# Shaping a minibinder against a cyanobacterial MoaD/ThiS protein

Our target was a cyanobacterial protein of the MoaD/ThiS family, whose members are known as small sulfur carriers. Its site combined a short helical patch, a loop presenting arginines beside a phenylalanine, and the C-terminal tail.

Target sequence: MAVKVLVPTPLQQFTKNKATVECSASNVGDLIESLEASFPGIKARLCDEEGAPRRFLNFYVNSEDIRFLDGTKTPLKDGDEVSIVPAVAGG

We began with this 81-residue minibinder: DLNLLKRLYRELQRIYDAGSPDASREMVEAMRRFIRENPGVDKEMIRDLKEIIIIYPGAEGEQVQREMLGFIKLMIRRFSQ

Backbone model:
């Protein structure tokens, strides 16, 4: 089965204009790699040169910010929803 | 440096308020110009602007414009502290 990924508007050009895509992954880090394999170029937008998620993008697993979970090691299971959201509302 | 960032914010606001079909591109270009013309400002400020540009590499629409304004406003708040 699959994990549902909600793609922020500015990155949808990399996902063939789809706001939602499905990927297989066991954690958030694997999800990013799966997205890059399916949509080359997207990892460079999601992560900095060190491979860490960009500080101005929030990743949520089932509405929980992964910074309050295990970061990129946060486990994913079938049916989980991952949202990638520009962090403008954090203030 | 903070005053320069506030001037950038006002420029982006003017572009947004003008409602040009090219507003998103103009806002990105204004941020690129800021980086190019102000090499001596705080390096973390420059890094943050580059991150915004990377996230919005040709995105269009009013929501994208408001998001870019929101990021600059967050930067102003952070660098005011």
């Amino acid at each position: 089965m699959a994990v549902k990924v909600l793609v922020p508007t500015p990155l949808q050009q990399f996902t063939k204009n789809k706001a939602t895509v499905e990927c297989s992954a066991s954690n958030v880090g694997d999800l990013i790699e799966s997205l890059e394999a399916s949509f080359p170029g997207i990892k460079a937008r999601l992560c900095d040169e060190e491979g860490a998620p960009r500080r101005f993008l929030n990743f949520y697993v089932n509405s929980e910010d992964i910074r309050f979970l295990d970061g990129t090691k946060t486990p994913l299971k079938d049916g989980d929803e991952v949202s990638i959201v520009p962090a403008v509302a954090g203030g | 440096d903070l005053n320069l960032l506030k001037r950038l914010y006002r420029e982006l606001q003017r572009i947004y308020d003008a409602g040009s079909p090219d507003a998103s591109r103009e806002m990105v270009e204004a941020m690129r110009r800021f980086i190019r013309e102000n090499p001596g400002v705080d390096k973390e400020m420059i890094r943050d602007l580059k991150e915004i540009i990377i996230i919005y590499p040709g995105a269009e629409g009013e929501q994208v414009q408001r998001e870019m304004l929101g990021f600059i406003k967050l930067m102003i708040r952070r660098f005011s502290q």

Nobody measured binding here, so every structure and outcome came from computation.

At the start, the binder's third helix set D48 and E51 against target R55 and R54, and I52 and I55 against target F56. Its fourth helix reached target P86 and V88 in the tail. A script chose the substitutions, and each candidate was compared with the baseline, the best design up to that point.

## D48S+L74Q

This pair of substitutions was expected to reduce affinity. Binder D48 had formed a salt bridge with target R55 and rested on F56, while binder L74 had lain against target V88. Losing a charge pair or making a hydrophobic contact polar could each have hurt, but the candidate could not be placed reliably on the target, leaving us no new contacts to read.

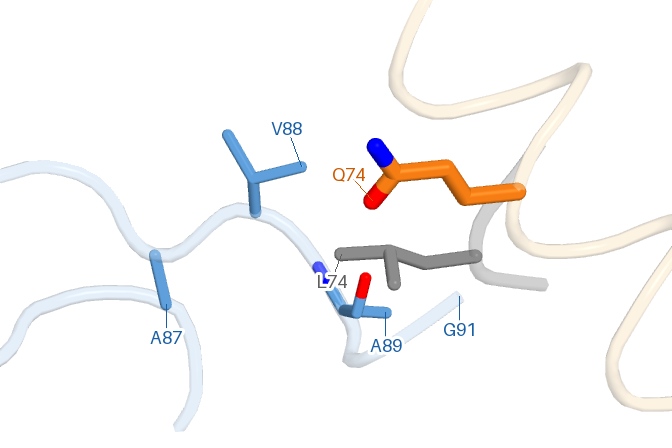
Binder L74Q is shown near target A87, V88, A89 and G91, with the old side chain in gray, the new one in orange and target residues in blue. Only one of the repeated predictions is pictured each time, with dashes for its possible hydrogen bonds; the text goes by what most predictions agree on, which may be fewer bonds.

## E51R+R77L

With E51R+R77L, expected affinity fell, and the binding arrangement was uncertain. Binder R77 had made no consistent contact, whereas E51 had formed a salt bridge with target R54. Putting one arginine opposite another seemed the likelier problem, although the paired change could not prove it. We kept the starting design.

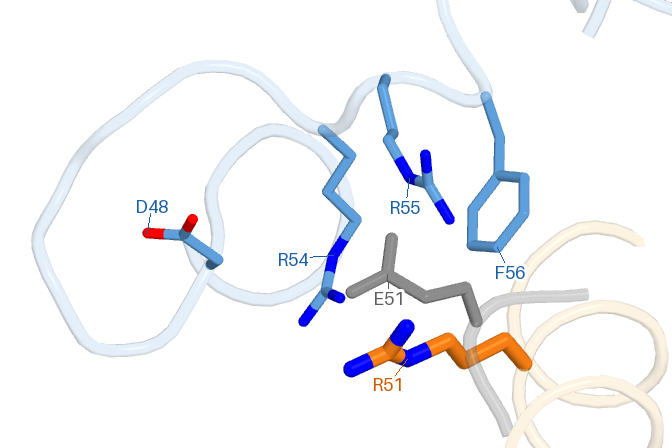
Binder E51R is shown with target D48, R54, R55 and F56.

## P57E

P57E was expected to enhance affinity greatly, and it became the baseline. In the loop after the third helix, the proline had only grazed target P10, Q13, F14 and R45. The glutamate used its backbone to hydrogen-bond with target Q13 and R45, and the backbone of binder I54 gained a bond to R45 too.

Notice that these bonds came from the binder's main chain. Proline lacks an amide hydrogen and restricts backbone shape, so the benefit may have owed more to freeing the loop than to adding a charge.

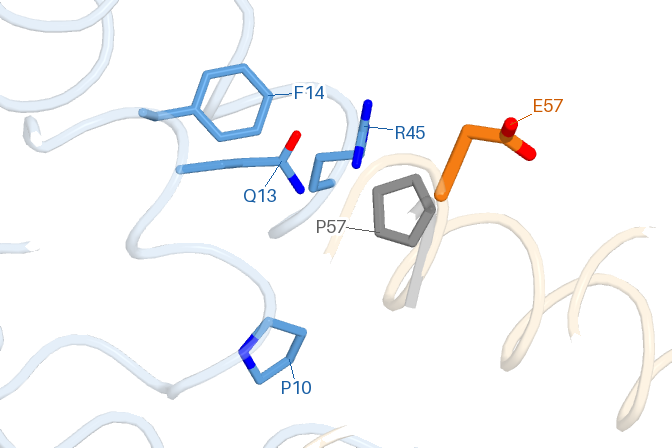
Binder P57E is shown with target P10, Q13, F14 and R45.

## V64L+R78L

A reduction in affinity was expected from V64L+R78L, both in the fourth helix. Binder L64 met target T9 and P10, as the valine had. Binder R78 had stood near the similarly charged target R55, which the leucine merely brushed. Removing that repulsion might have sounded helpful, and the contacts did not explain the loss.

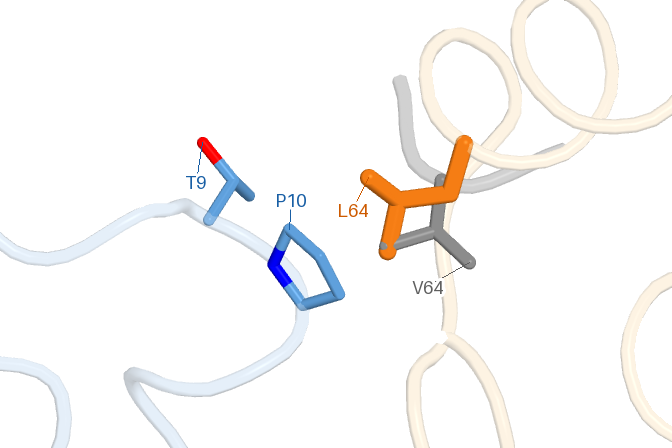
Binder V64L is shown beside target T9 and P10.

## D48Y+A59L

Together, these substitutions were expected to reduce affinity sharply. Binder Y48 lay against target R55 and F56, with a hydrogen bond to R55 replacing the salt bridge. In the binder loop, A59 had touched target P10, and leucine extended to Q13 and F14 as well.

The neighbors changed too. Binder E57 lost its backbone bond to target Q13, and binder I55 left target P10 while gaining a backbone bond to R45. The bulkier leucine may have displaced the loop, though we could not clear the tyrosine of blame.

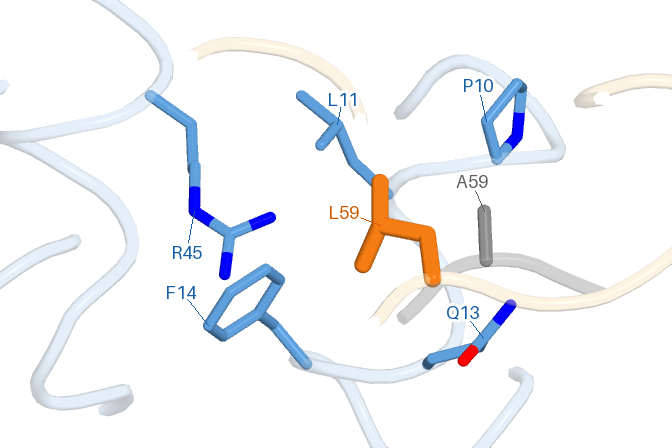
Binder A59L is shown among target P10, L11, Q13, F14 and R45.

## Y56F+F71Y

Y56F+F71Y brought a large drop in expected affinity. Binder position 56 lost a hydroxyl but stayed against target P10. Position 71 gained one, keeping its contacts with target F56, P86 and V88 and hydrogen-bonding to the backbone of F56 and A87. Nothing there accounted for so large a loss, a reminder that new hydrogen bonds need not improve a design.

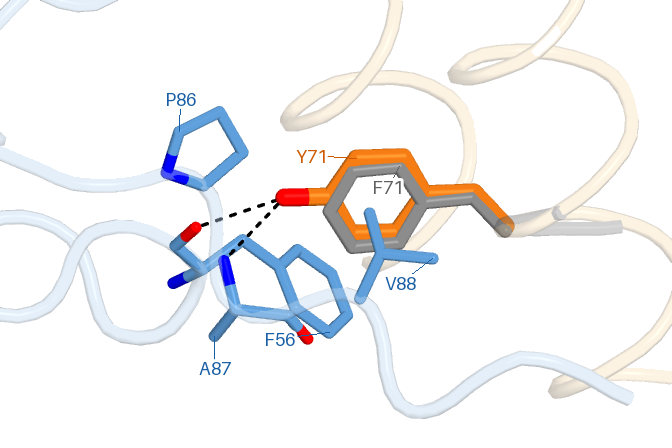
Binder F71Y is shown with target F56, P86, A87 and V88.

## D48S

On its own, D48S was expected to leave affinity about the same, and we did not carry it forward. The serine still touched target F56 and exchanged the salt bridge with R55 for a hydrogen bond. Meanwhile, binder E44 picked up a salt bridge to that arginine, perhaps compensating. This cast suspicion on L74Q in the earlier pair, although the baseline had since changed.

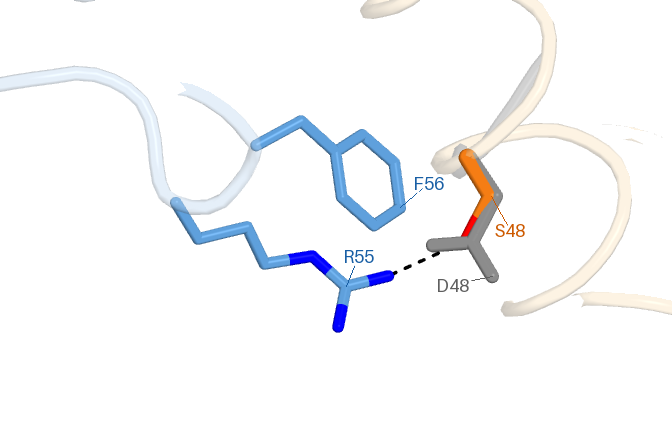
Binder D48S is shown beside target R55 and F56.

## A59S+F71N

This candidate was expected to have reduced affinity. Binder S59 kept the contact with target P10, while N71 retained target F56 and V88 but lost P86 and A87. Elsewhere, binder E44 paired with target R55. Binder E51 left target F56, bonded to the backbone of R55 and came near the target's own D48, a like charge. Placing polar groups against nonpolar surfaces may have been costly at either substituted position.

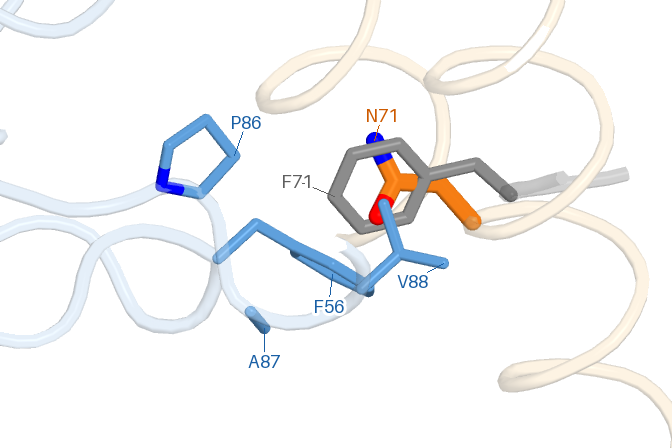
Binder F71N is shown with target F56, P86, A87 and V88.

## D48N+I54L

For D48N+I54L, the prediction was lower affinity. Binder N48 behaved much as serine had, hydrogen-bonding to target R55 while binder E44 supplied a salt bridge. Binder L54 stayed against target R54 but lost both the packing and the backbone bond that isoleucine had made with target R45. Since serine at 48 had been tolerated, that lost hold on R45 was the more plausible cause.

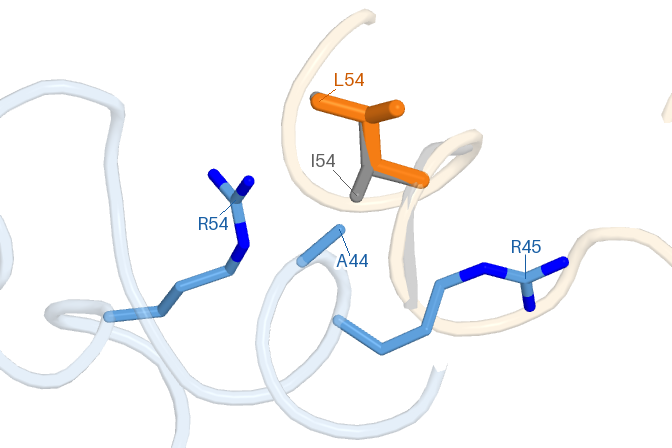
Binder I54L is shown with target A44, R45 and R54.

## Q63A

Q63A made little difference to expected affinity, so the baseline stood. The glutamine, in the fourth helix, had leaned on target T9, and alanine scarcely reached it. That contact apparently contributed little in this setting.

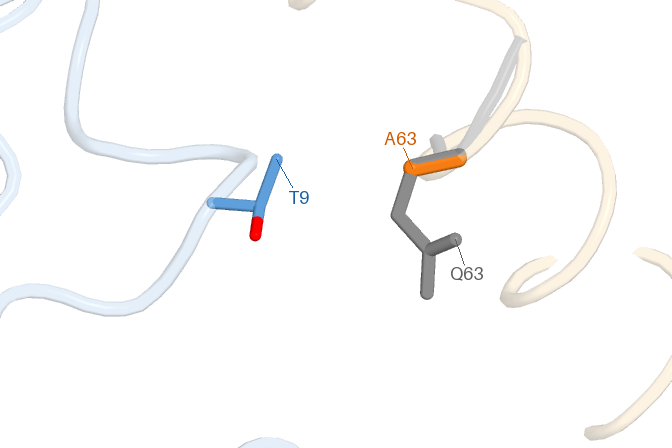
Binder Q63A is shown next to target T9.

## E67W+L74S

These substitutions were expected to reduce affinity substantially. Binder E67 had only skimmed target T9, P10, P86 and V88, and tryptophan settled against P86 and V88. Binder L74 had rested on target A89 in this baseline, whereas serine made only a glancing contact with V88. Both candidates with a polar residue at 74 had now fared worse, suggesting that the tail favored a hydrophobic partner, though neither change was tested alone.

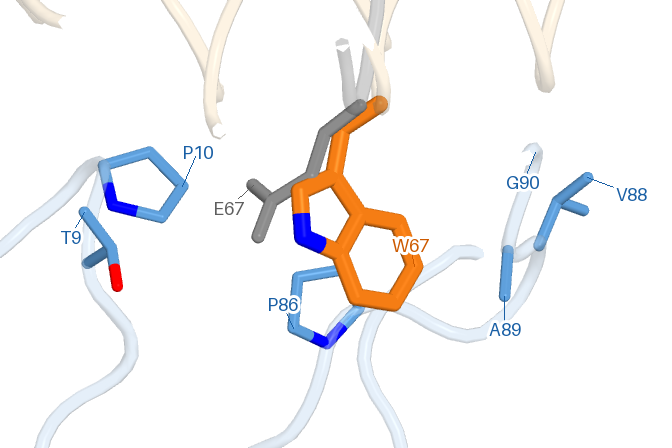
Binder E67W is shown with target T9, P10, P86, V88, A89 and G90.

## F71M

With F71M, expected affinity was essentially unchanged, and we retained the baseline. Methionine kept the ring's contacts with target F56, P86 and V88 but not A87, while binder L74 gained contact with V88. An aromatic ring therefore seemed dispensable at 71.

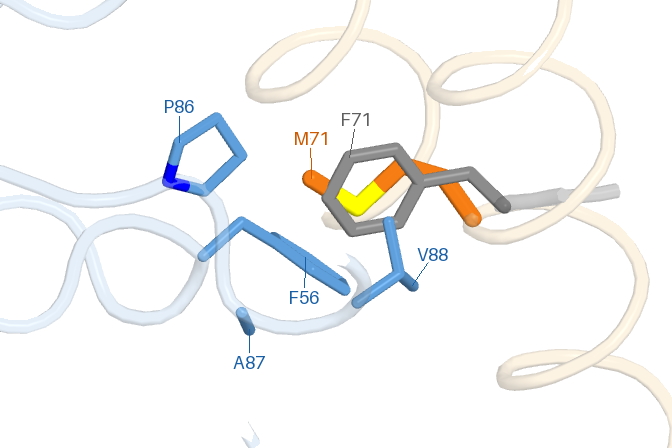
Binder F71M is shown with target F56, P86, A87 and V88.

## I55P

A steep reduction in affinity was expected from I55P. The isoleucine had nestled among target P10, R54, F56 and L57, linking the helical patch to the arginine-bearing loop. Proline made only faint contacts with target P10, L11, Q13 and R45. It probably removed a central hydrophobic anchor, and it may also have distorted the third helix.

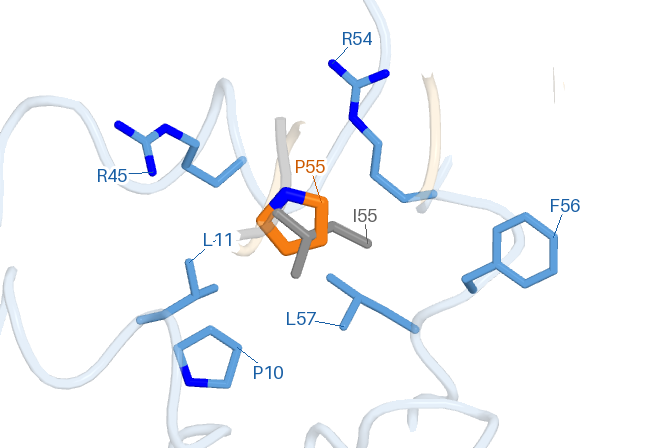
Binder I55P is shown among target P10, L11, R45, R54, F56 and L57.

## D48E+F71S

This pair was expected to enhance affinity, and it joined P57E in the baseline. Binder E48 preserved the salt bridge with target R55 and the contact with F56, and also lay along R55. Binder S71 gave up packing against the tail, but still touched target F56 and hydrogen-bonded to the backbone of A87.

Binder E44 gained a salt bridge to target R55, and binder E51 traded its F56 contact for a bond to the R55 backbone, near target D48. Those shifts had also accompanied the unfavorable A59S+F71N, however, and tyrosine at 71 had also bonded to target A87. Perhaps serine's small size let the tail settle better, but this candidate could not divide the credit.

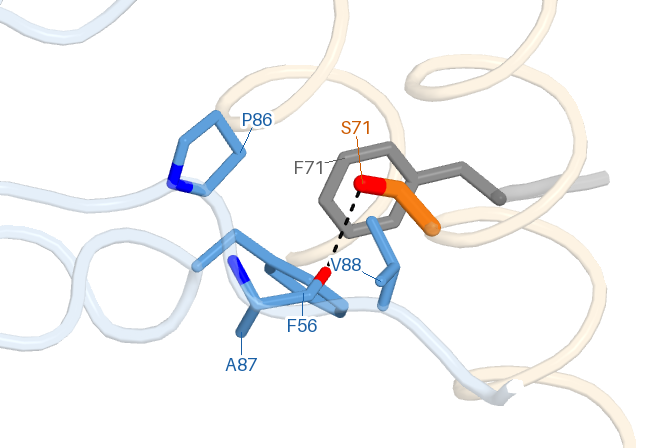
Binder F71S is shown with target F56, P86, A87 and V88.

## E51R+I52T

Expected affinity dropped heavily with E51R+I52T, and no dependable complex emerged. Binder E51 had held target R54 through a salt bridge and R55 through its backbone, while binder I52 had rested on target F56. Arginine at 51 had now appeared twice in unfavorable candidates, consistent with repulsion from the target's arginines. The smaller, more polar threonine may have added to the damage.

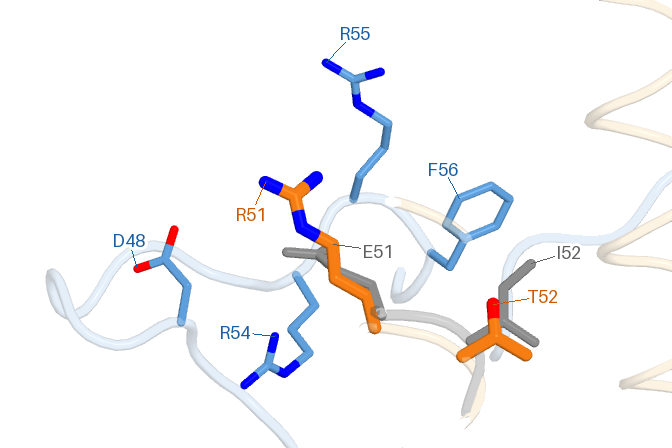
Binder E51R+I52T is laid onto the earlier design's pose, beside target D48, R54, R55 and F56.

## D1S+E48D

D1S+E48D was expected to enhance affinity, and we carried both substitutions forward. Position 48 returned to aspartate, keeping the salt bridge with target R55 and the contact with F56 but no longer lying along R55. Binder E44 lost its salt bridge, and binder K73 gained a hydrogen bond to the backbone of target G91. Position 1 had no lasting contact before or after, so the contacts did not reveal which substitution helped.

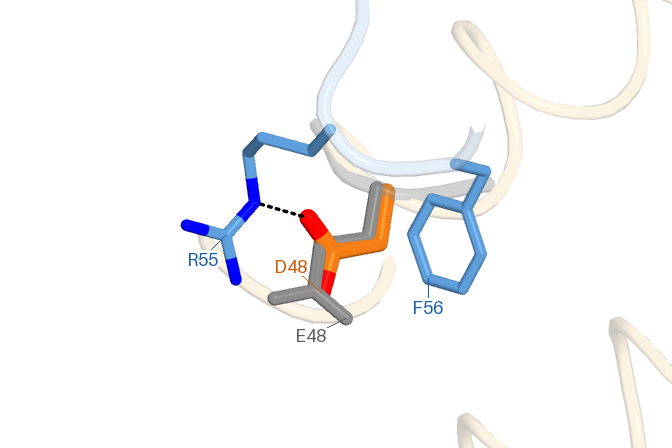
Binder E48D is shown beside target R55 and F56.

## The resulting design: D1S+P57E+F71S

That candidate was the best overall, with a confidently modelled interface and an expected affinity far above that of the start.

Final sequence: SLNLLKRLYRELQRIYDAGSPDASREMVEAMRRFIRENPGVDKEMIRDLKEIIIIYEGAEGEQVQREMLGSIKLMIRRFSQ

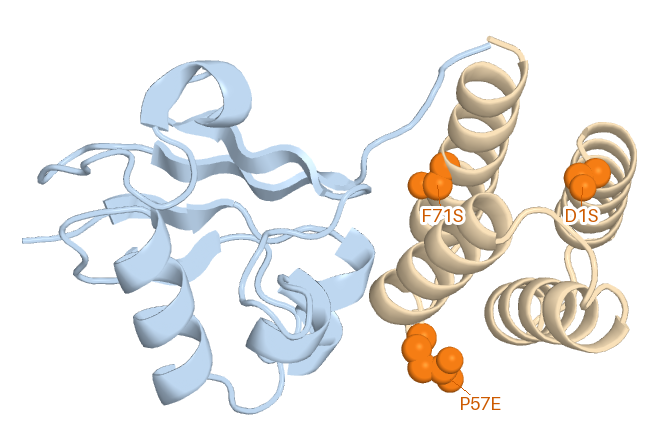
The whole final complex is shown with the target in pale blue, the binder in pale orange and side chains that differ from the start as orange spheres.

So what did this target want? The predictions favored a hydrophobic center with acidic residues beside it. Binder I55 spanned target P10, F56 and L57, with binder I52, L74 and M75 also gathered around F56. Binder E51 and D48 met target R54 and R55. The acid at 51 appeared the more important, since 48 tolerated serine.

The clearest predicted gain came from glutamate in place of proline at 57, with the binder backbone at 57 bonding to target Q13 and R45, and at I54 to R45. Along the target's tail, the favored design combined a small serine at 71 and a hydrophobic leucine at 74, with binder G70, S71 and K73 hydrogen-bonding to the backbone of target A87, A89 and G91 between them.

The predictions argued most directly against proline at binder position 55. With less certainty, because these changes came in pairs, they also disfavored arginine at 51, leucine at 54, extra bulk at 59, tyrosine at 71 and a polar side chain at 74.